# Editing a nanobody against a prophage amidase

The target was the prophage LambdaCh01 N-acetylmuramoyl-L-alanine amidase from Clostridium, possibly a single domain of it.

Target sequence: MYIINPNLKFRGLSYGNNPKMIILHHAEASDCSIQDIHSWHLNNGWSGCGYNYFIKKDGSIYKGRPGNAIGAHCLSYNSVSIGICTEGRFNIERMGEAQYNSLKELTRYLQNKYNINKIYAHSELNETDCPGKNFPLSKIKKEASSNLQNA

Starting nanobody, numbered sequentially along the chain: EVQLVESGGGLVQAGDSLRLSCTASGRIPSSYYMAWFRQAPGKEREFVSVIHLSRKLTDYADSVRGRFSISADSAKNTVYLQMNSLKPEDTAVYYCAVMVRFRRGPFSLIAQATHWGQGTQVTVSS

This is the structural model for those sequences.
Amino acid sequence: MYIINPNLKFRGLSYGNNPKMIILHHAEASDCSIQDIHSWHLNNGWSGCGYNYFIKKDGSIYKGRPGNAIGAHCLSYNSVSIGICTEGRFNIERMGEAQYNSLKELTRYLQNKYNINKIYAHSELNETDCPGKNFPLSKIKKEASSNLQNA
Amino acid sequence: EVQLVESGGGLVQAGDSLRLSCTASGRIPSSYYMAWFRQAPGKEREFVSVIHLSRKLTDYADSVRGRFSISADSAKNTVYLQMNSLKPEDTAVYYCAVMVRFRRGPFSLIAQATHWGQGTQVTVSS
Repeated sequence: MYIINPNLKFRGLSYGNNPKMIILHHAEASDCSIQDIHSWHLNNGWSGCGYNYFIKKDGSIYKGRPGNAIGAHCLSYNSVSIGICTEGRFNIERMGEAQYNSLKELTRYLQNKYNINKIYAHSELNETDCPGKNFPLSKIKKEASSNLQNA
Repeated sequence: EVQLVESGGGLVQAGDSLRLSCTASGRIPSSYYMAWFRQAPGKEREFVSVIHLSRKLTDYADSVRGRFSISADSAKNTVYLQMNSLKPEDTAVYYCAVMVRFRRGPFSLIAQATHWGQGTQVTVSS
């Protein structure tokens, strides 16, 4: 598994994130880069990309906001979580195999790195439909449970 | 139509605290969000803080996290912004807004606001 560092320039990050859970998102954009997300979040007044990781449809994985920085991706959970964003609009499309395999590998990596047991969709914690009705939530949660049994 | 009135602004010294209030003229549905934005001279209006009225879920711009606290009193139709450890960089007109949704993707937060207050000036001298 290879994680690309896009060298995003953040503006005034707050630190002290204590990751206890992984939170899953979609970009709500069928074609975007992590630089697009970074720009959108800067334009709205955040320090830049609010997610810690971003997975393109081709399965490439990008590093976003540092894991020890407080995120900007889930109201009330930004200081206790790692946010994974996936390229797509999963209310109207489905996740491809390459993207899902990268999500699975990244989830396993982050669970080991932070000793995380819990994986949530954004919609389980906030009032939103993110990451979309077609997002493979049950499938990734089963993978996350298997990872715990093998730890 | 709902009107929003901000109050509590003023001139203070660096390190001081202020508490802003935003009172709605009518009931805001509890599934909605209320937010604070600010606009410094020569800058675009920027997000400060948000609260979901029924769930009390909150978030903050990184520049104010740990210093500012948002809360709501639904009985009074009022949202508060407690601003501690104020800095000259916090000098701005502070606006209250109502939002039906709070979406981060390719969407402007400013464009998501359905109602705005007139603003209250906060000036922090060094």

Every structure and binding outcome here came from computation, and nothing was measured.

## 1. Position 57 in CDR2

Changing L to F at position 57 of the starting design sent computed binding far down. The leucine had rested against target L75, S76 and N126, whereas the phenylalanine variant could not be placed reliably on the target. A rigid aromatic ring may have been a poor match for a space that suited a branched aliphatic chain. The starting design remained the current lead.

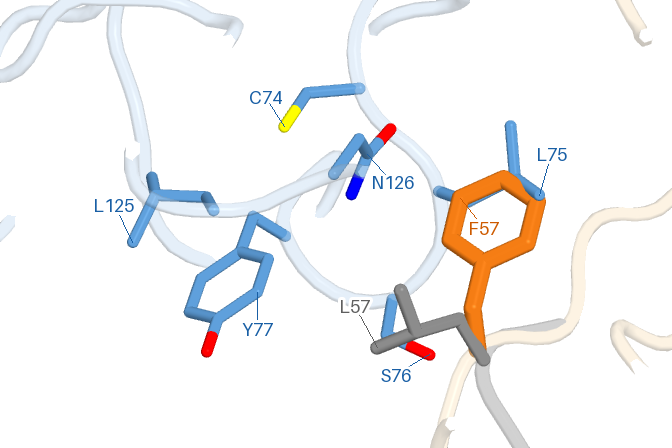
L to F at position 57, laid onto the earlier pose near target L75, S76 and N126, with the old side chain gray, the new one orange and target residues blue. Only one of the repeated predictions is pictured each time, with dashes for its possible hydrogen bonds; the text follows the consensus of the predictions, so the two can differ.

## 2. Position 103 in CDR3

With R to G at position 103, the design ranked far better. The arginine had formed a salt bridge with target E28, and glycine made no lasting contact.

Other contacts shifted. Binder P106 settled against target E28, and binder F47 gained a backbone hydrogen bond with target N44 while binder F107 lost one. Binder D62 traded its bond to the target S47 backbone for one to target S14. Glycine can adopt backbone angles that other residues cannot, so the loop may have found a fit worth more than the salt bridge. This variant became the current lead.

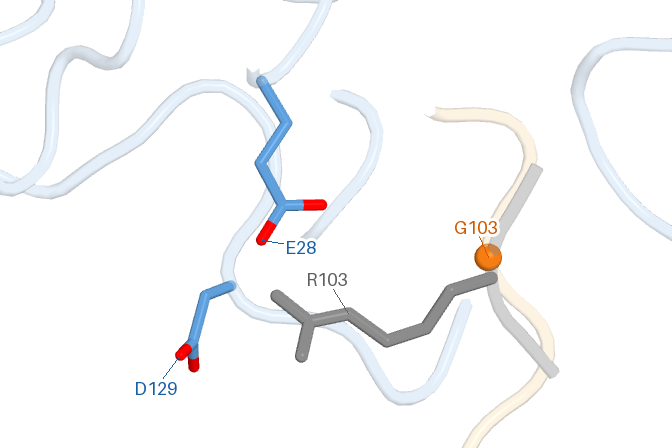
R to G at position 103, with target E28 and D129.

## 3. Position 59 in CDR2

The edit D to T at position 59 scored far below the current lead. Aspartate had lain against target L75 and hydrogen-bonded to target N78. With threonine, the model found no dependable arrangement of the complex. A neutral hydroxyl with shorter reach was probably a poor substitute for the carboxylate as a partner for N78.

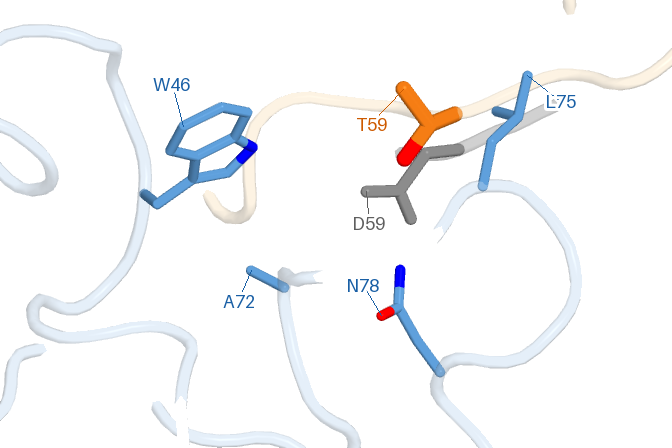
D to T at position 59, with target L75 and N78.

## 4. Position 108 in CDR3

S to R at position 108 was predicted to bind much worse. Serine had only grazed target N44, and arginine did little more, brushing target N43 and N44. Binder F47 lost its backbone bond with N44, and binder D62 switched from target S14 back to the target S47 backbone. The larger side chain found no real partner and may have disturbed the loop.

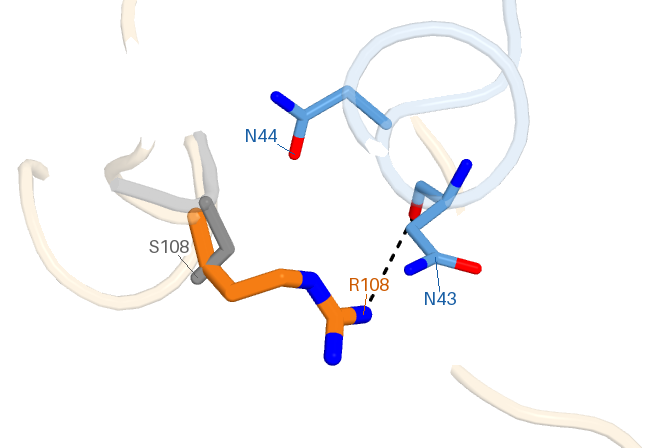
S to R at position 108, with target N43 and N44.

## 5. Position 105 in CDR3

After G to F at position 105, the design was far less likely to bind, by the model. Glycine had sat in light contact with target A27 and W40, and the variant yielded no trustworthy pose. There may have been no room for a ring, or the loop may have needed glycine's backbone freedom.

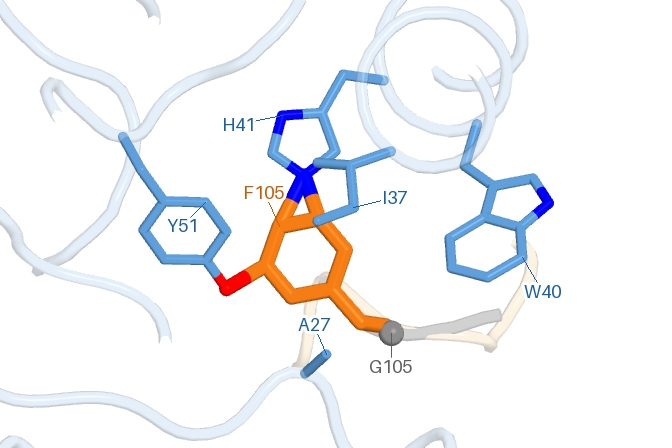
G to F at position 105, with target A27, W40 and H41.

## 6. Position 108 in CDR3

Computed binding went down with S to N at position 108. Like serine, asparagine only skimmed target N44. Binder F107 gained contact with target E28 and a backbone bond to N44, but binder F47 lost its bond to N44 and binder R55 lost its salt bridge with target E127. Asparagine cost less than arginine had, consistent with a preference for a small residue here.

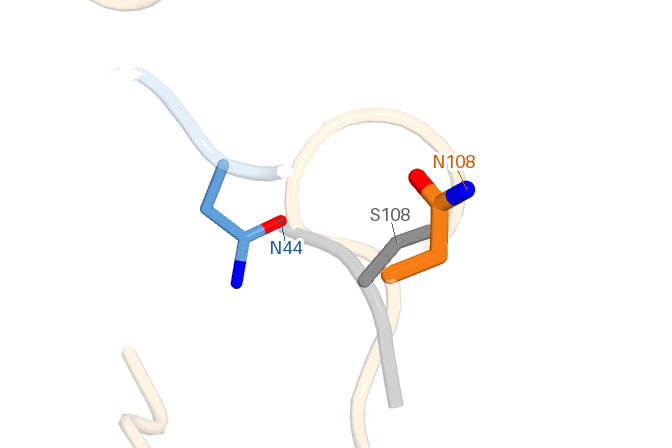
S to N at position 108, with target N44.

## 7. Position 55 in CDR2

The variant with R to V at position 55 ranked far worse. In the current lead, this arginine hydrogen-bonded to the backbone of target L125 and paired with target E127. Short, nonpolar valine could offer neither interaction, which may explain why the model could not settle on a pose.

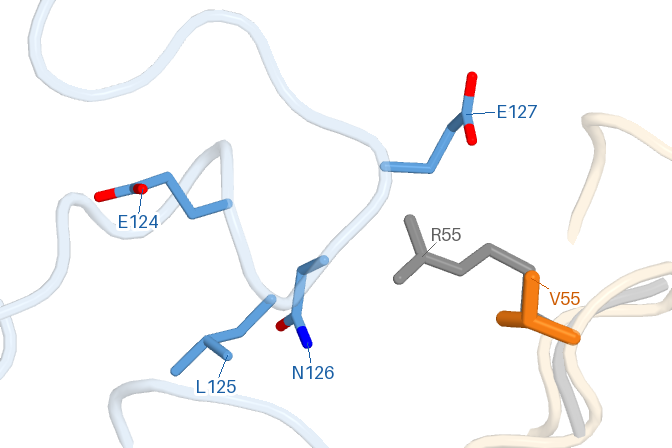
R to V at position 55, laid onto the earlier pose near target L125 and E127.

## 8. Position 55 in CDR2

R to F at position 55 scored far below the current lead. Again the placement on the target was uncertain. Phenylalanine supplied more bulk than valine but no charge or side-chain hydrogen-bond donor, suggesting that size alone could not replace arginine beside target L125 and E127.

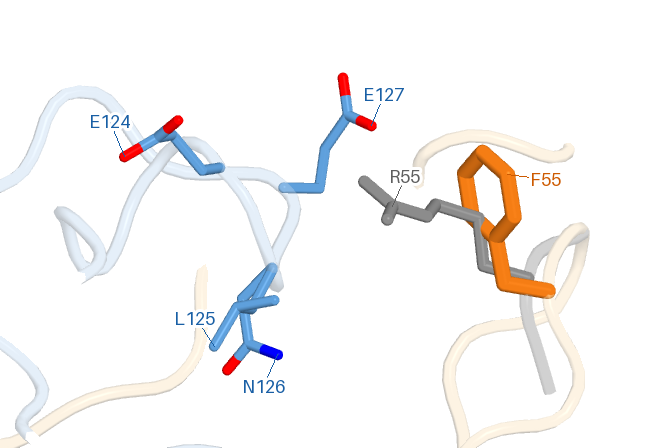
R to F at position 55, laid onto the earlier pose near target L125 and E127.

## 9. Position 57 in CDR2

L to F at position 57 was tried again, now alongside G103, and was predicted to bind far worse. Leucine's contacts with target L75, S76 and N126 once more gave way to an unreliable pose. The altered CDR3 had not made the ring acceptable.

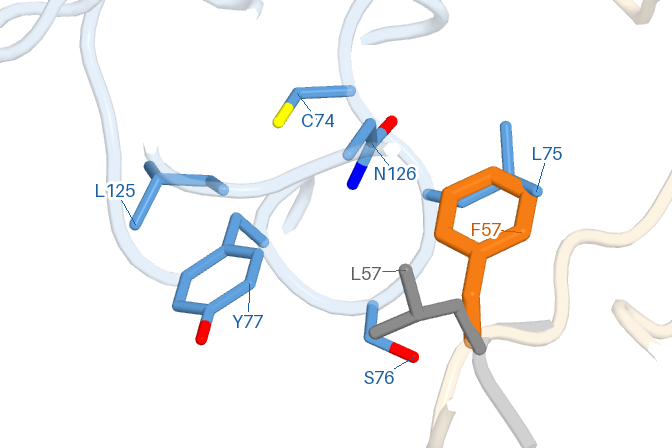
L to F at position 57, laid onto the earlier pose near target L75, S76 and N126.

## 10. Position 59 in CDR2

With D to S at position 59, computed binding fell steeply. Serine stayed near target L75 and N78 but made only glancing contact, and the hydrogen bond to N78 was gone. Both hydroxyl replacements had now fared badly, which pointed to the reach or charge of aspartate's carboxylate.

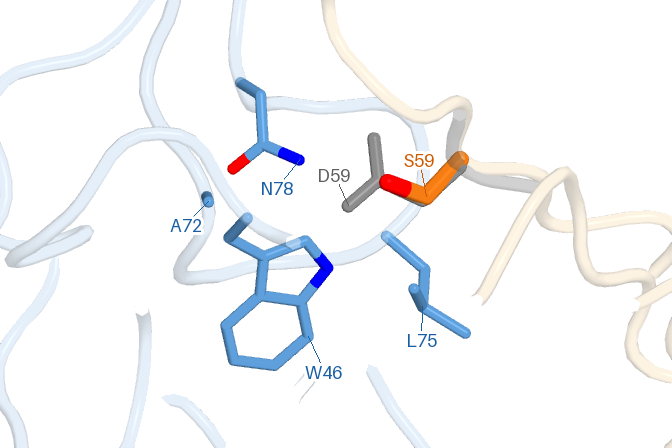
D to S at position 59, with target L75 and N78.

## 11. Position 57 in CDR2

Changing L to S at position 57 made the design much less likely to bind, by the model. No convincing pose emerged. Small, polar serine presumably could not fill the space leucine had occupied among target L75, S76 and N126, so shrinking this residue appeared no more acceptable than enlarging it.

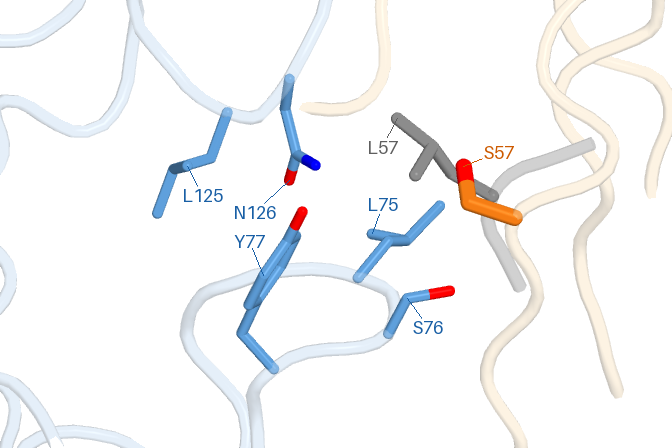
L to S at position 57, with target L75, S76 and N126.

## 12. Position 104 in CDR3

The edit R to K at position 104 ranked far worse. Arginine had lain against target W46, A72 and H73, bonding through its side chain to the A72 backbone and through its own backbone to target H41. Lysine kept all of this and also leaned on H41. Elsewhere, binder R55 lost its salt bridge with target E127 and binder D62 its bond to target S14.

The local contacts did not explain so large a drop. One possibility was that arginine's flat guanidinium group suited these aromatic surroundings better than lysine's amine.

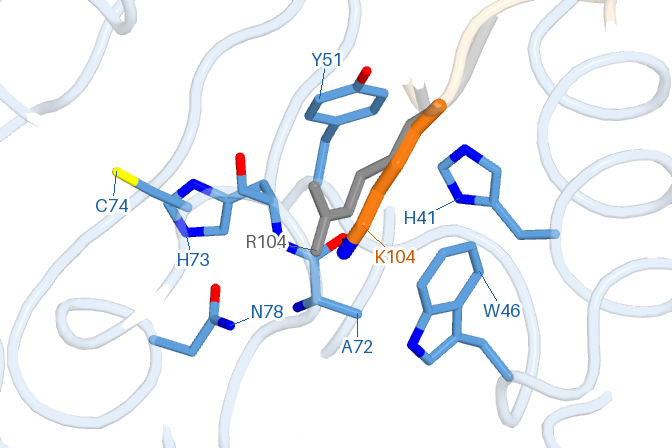
R to K at position 104, with target H41, W46, A72 and H73.

## 13. Position 55 in CDR2

R to D at position 55 was predicted to bind far worse. Aspartate held no consistent contact with the target, giving up arginine's links to L125 and E127. Binder L57 also lost touch with target N126, and binder F47 and D62 lost bonds to target N44 and S14, respectively. Aspartate could not donate a side-chain hydrogen bond, and E127 may have repelled its negative charge.

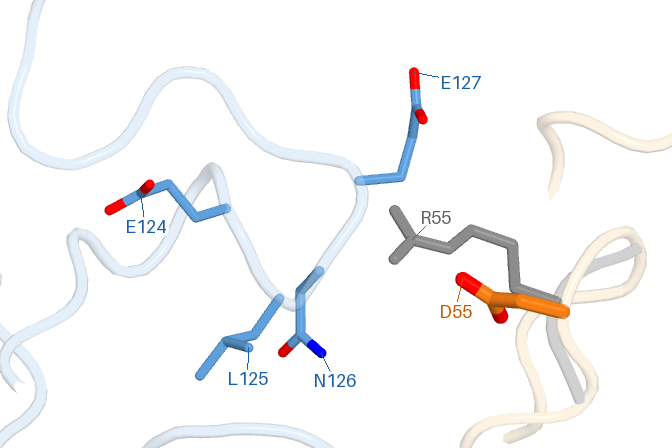
R to D at position 55, with target L125, N126 and E127.

## 14. Position 57 in CDR2

Computed binding dropped sharply with L to M at position 57. Methionine still met target S76 and N126, but it contacted target L125 in place of L75. Taken with phenylalanine and serine, this suggested that hydrophobicity alone was insufficient and that leucine's branched shape mattered.

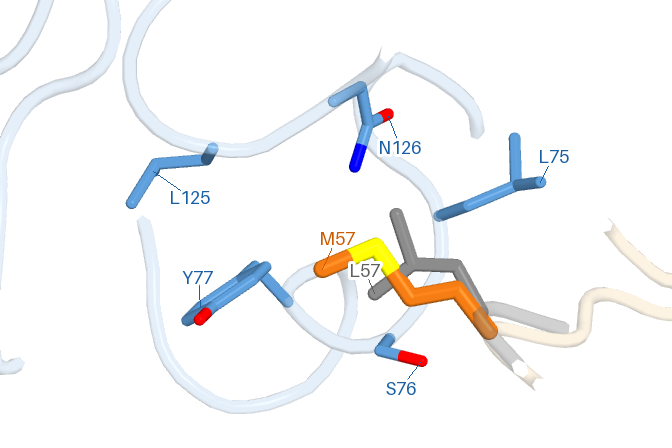
L to M at position 57, with target L75, S76, L125 and N126.

## 15. Position 56 in CDR2

The design with K to V at position 56 scored below the current lead. Both residues made only faint contact with target S76, so nothing at that spot explained the result. Farther away, binder F47 lost its bond with target N44, binder P106 left target E28, and binder D62 exchanged target S14 for the target S47 backbone. The effect may have been indirect, through the shape of CDR2.

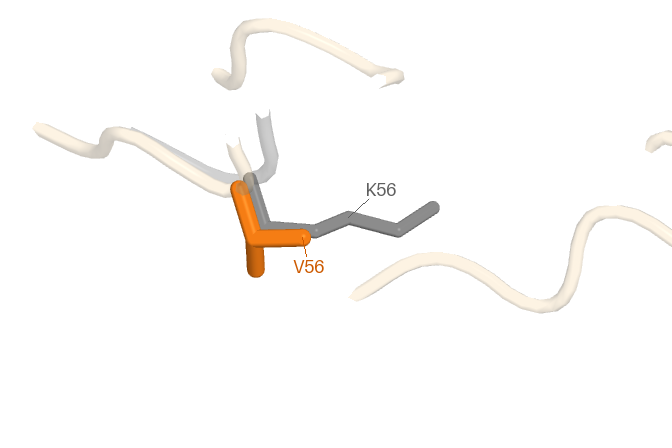
K to V at position 56, with no target residue close enough to be drawn.

## 16. Position 104 in CDR3

With R to S at position 104, the design ranked worse. Serine kept the backbone bond to target H41, lay against H41 and W46, and gained a hydrogen bond to target Y51. It no longer reached target A72 or H73, and the salt bridge from binder R55 to target E127 disappeared. A partly emptied site may have contributed, although lysine had kept those local contacts and fared worse still.

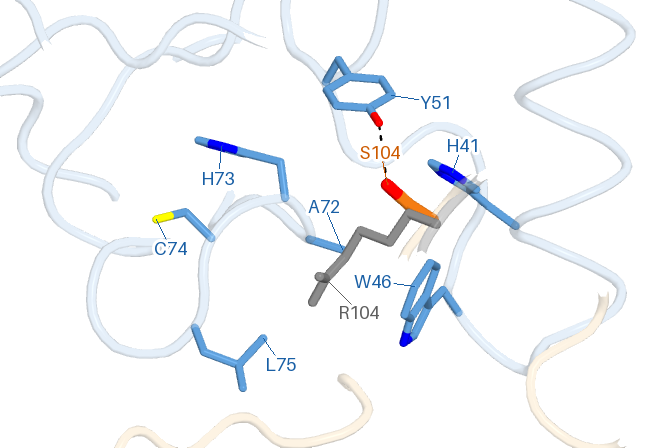
R to S at position 104, with target H41, W46, Y51, A72 and H73.

## 17. Position 58 in CDR2

T to V at position 58 left the design less likely to bind, by the model. Valine preserved threonine's backbone hydrogen bonding with target S76, and binder F107 gained contact with target E28, so the contacts did not account for the decline. The two residues are similar in shape, which hinted that threonine's hydroxyl helped in some other way.

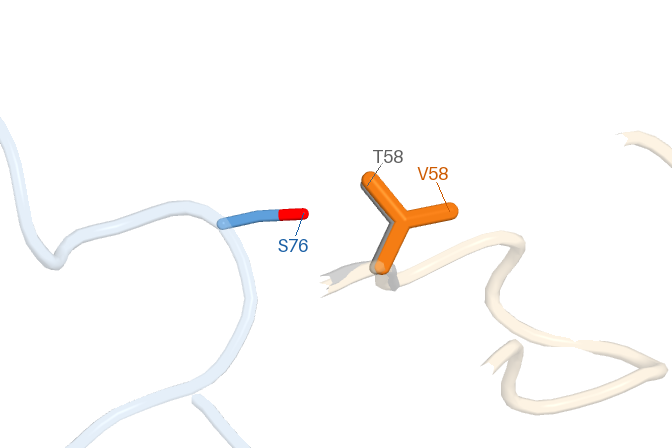
T to V at position 58, with target S76.

## 18. Position 104 in CDR3

R to Y at position 104 scored far above the current lead. Tyrosine gave up the hydrogen bond to the target A72 backbone but kept the backbone bond to target H41 and the contacts with W46, A72 and H73. It also reached target C74, L75 and H122. A broad, flat ring probably filled this site better than arginine, lysine or serine, with no need for positive charge.

Binder H52 gained a hydrogen bond to target E127, and binder Y60 and D62 gained bonds to target W46 and the S47 backbone, respectively. Binder V50 left target L75, while the F47 bond to target N44 and the R55 salt bridge to target E127 were lost, so neither appeared essential. This variant became the current lead.

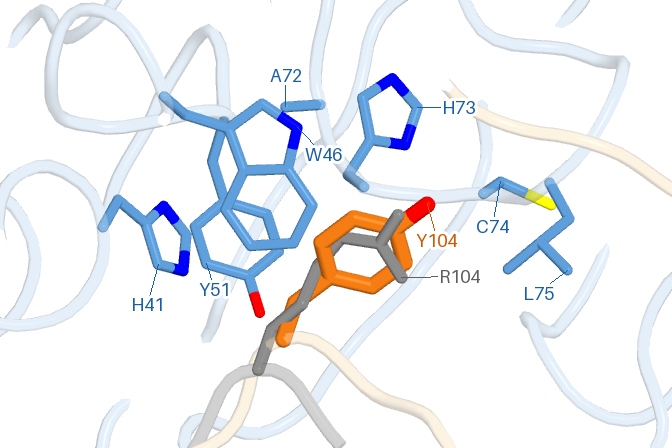
R to Y at position 104, with target H41, W46, A72, H73, C74 and L75.

## The resulting design

The best design overall carried R to G at position 103 and R to Y at position 104. It ranked far better than the start, and its interface was predicted with confidence.

Final sequence: EVQLVESGGGLVQAGDSLRLSCTASGRIPSSYYMAWFRQAPGKEREFVSVIHLSRKLTDYADSVRGRFSISADSAKNTVYLQMNSLKPEDTAVYYCAVMVRFGYGPFSLIAQATHWGQGTQVTVSS

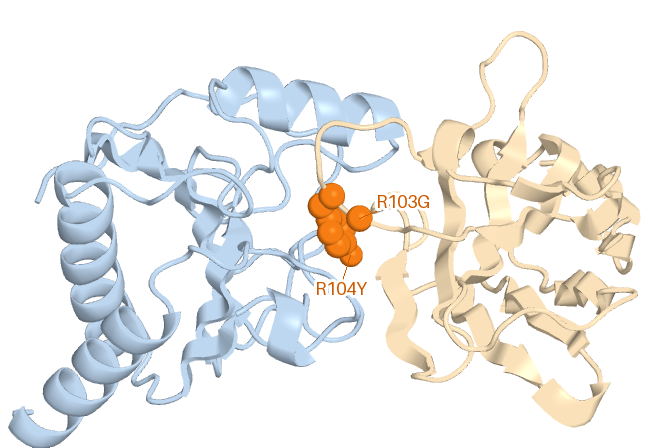
The whole final complex, with the target pale blue, the binder pale orange and the side chains that differ from the start as orange spheres.

## What the predictions favored

In CDR3, the predictions favored tyrosine at position 104, reaching among target W46, A72 to L75 and H122. They preferred glycine on either side, at 103 and 105, and a small serine at 108.

In CDR2, they favored a long hydrogen-bond donor, arginine, at 55 for the target L125 backbone, and leucine at 57 against target L75, S76 and N126. Aspartate at 59 served as the partner for target N78. Threonine at 58, whose backbone paired with target S76, and lysine at 56 both ranked above valine.

Other contacts in the final model were not tested by edits. Binder Y33, F47, F102 and L109 covered target L75 or W46, and binder P106 lay against target W40. Binder R101 and D62 formed salt bridges with target E28 and R65, respectively.

The predictions argued against bulk at 105 or 108, nonpolar or acidic residues at 55, small hydroxyl residues at 59, and lysine or serine at 104. Even L to M at position 57 was costly, while both retained edits gave up an arginine's polar contact. Against this target, fit often seemed to matter more than keeping a particular salt bridge or hydrogen bond.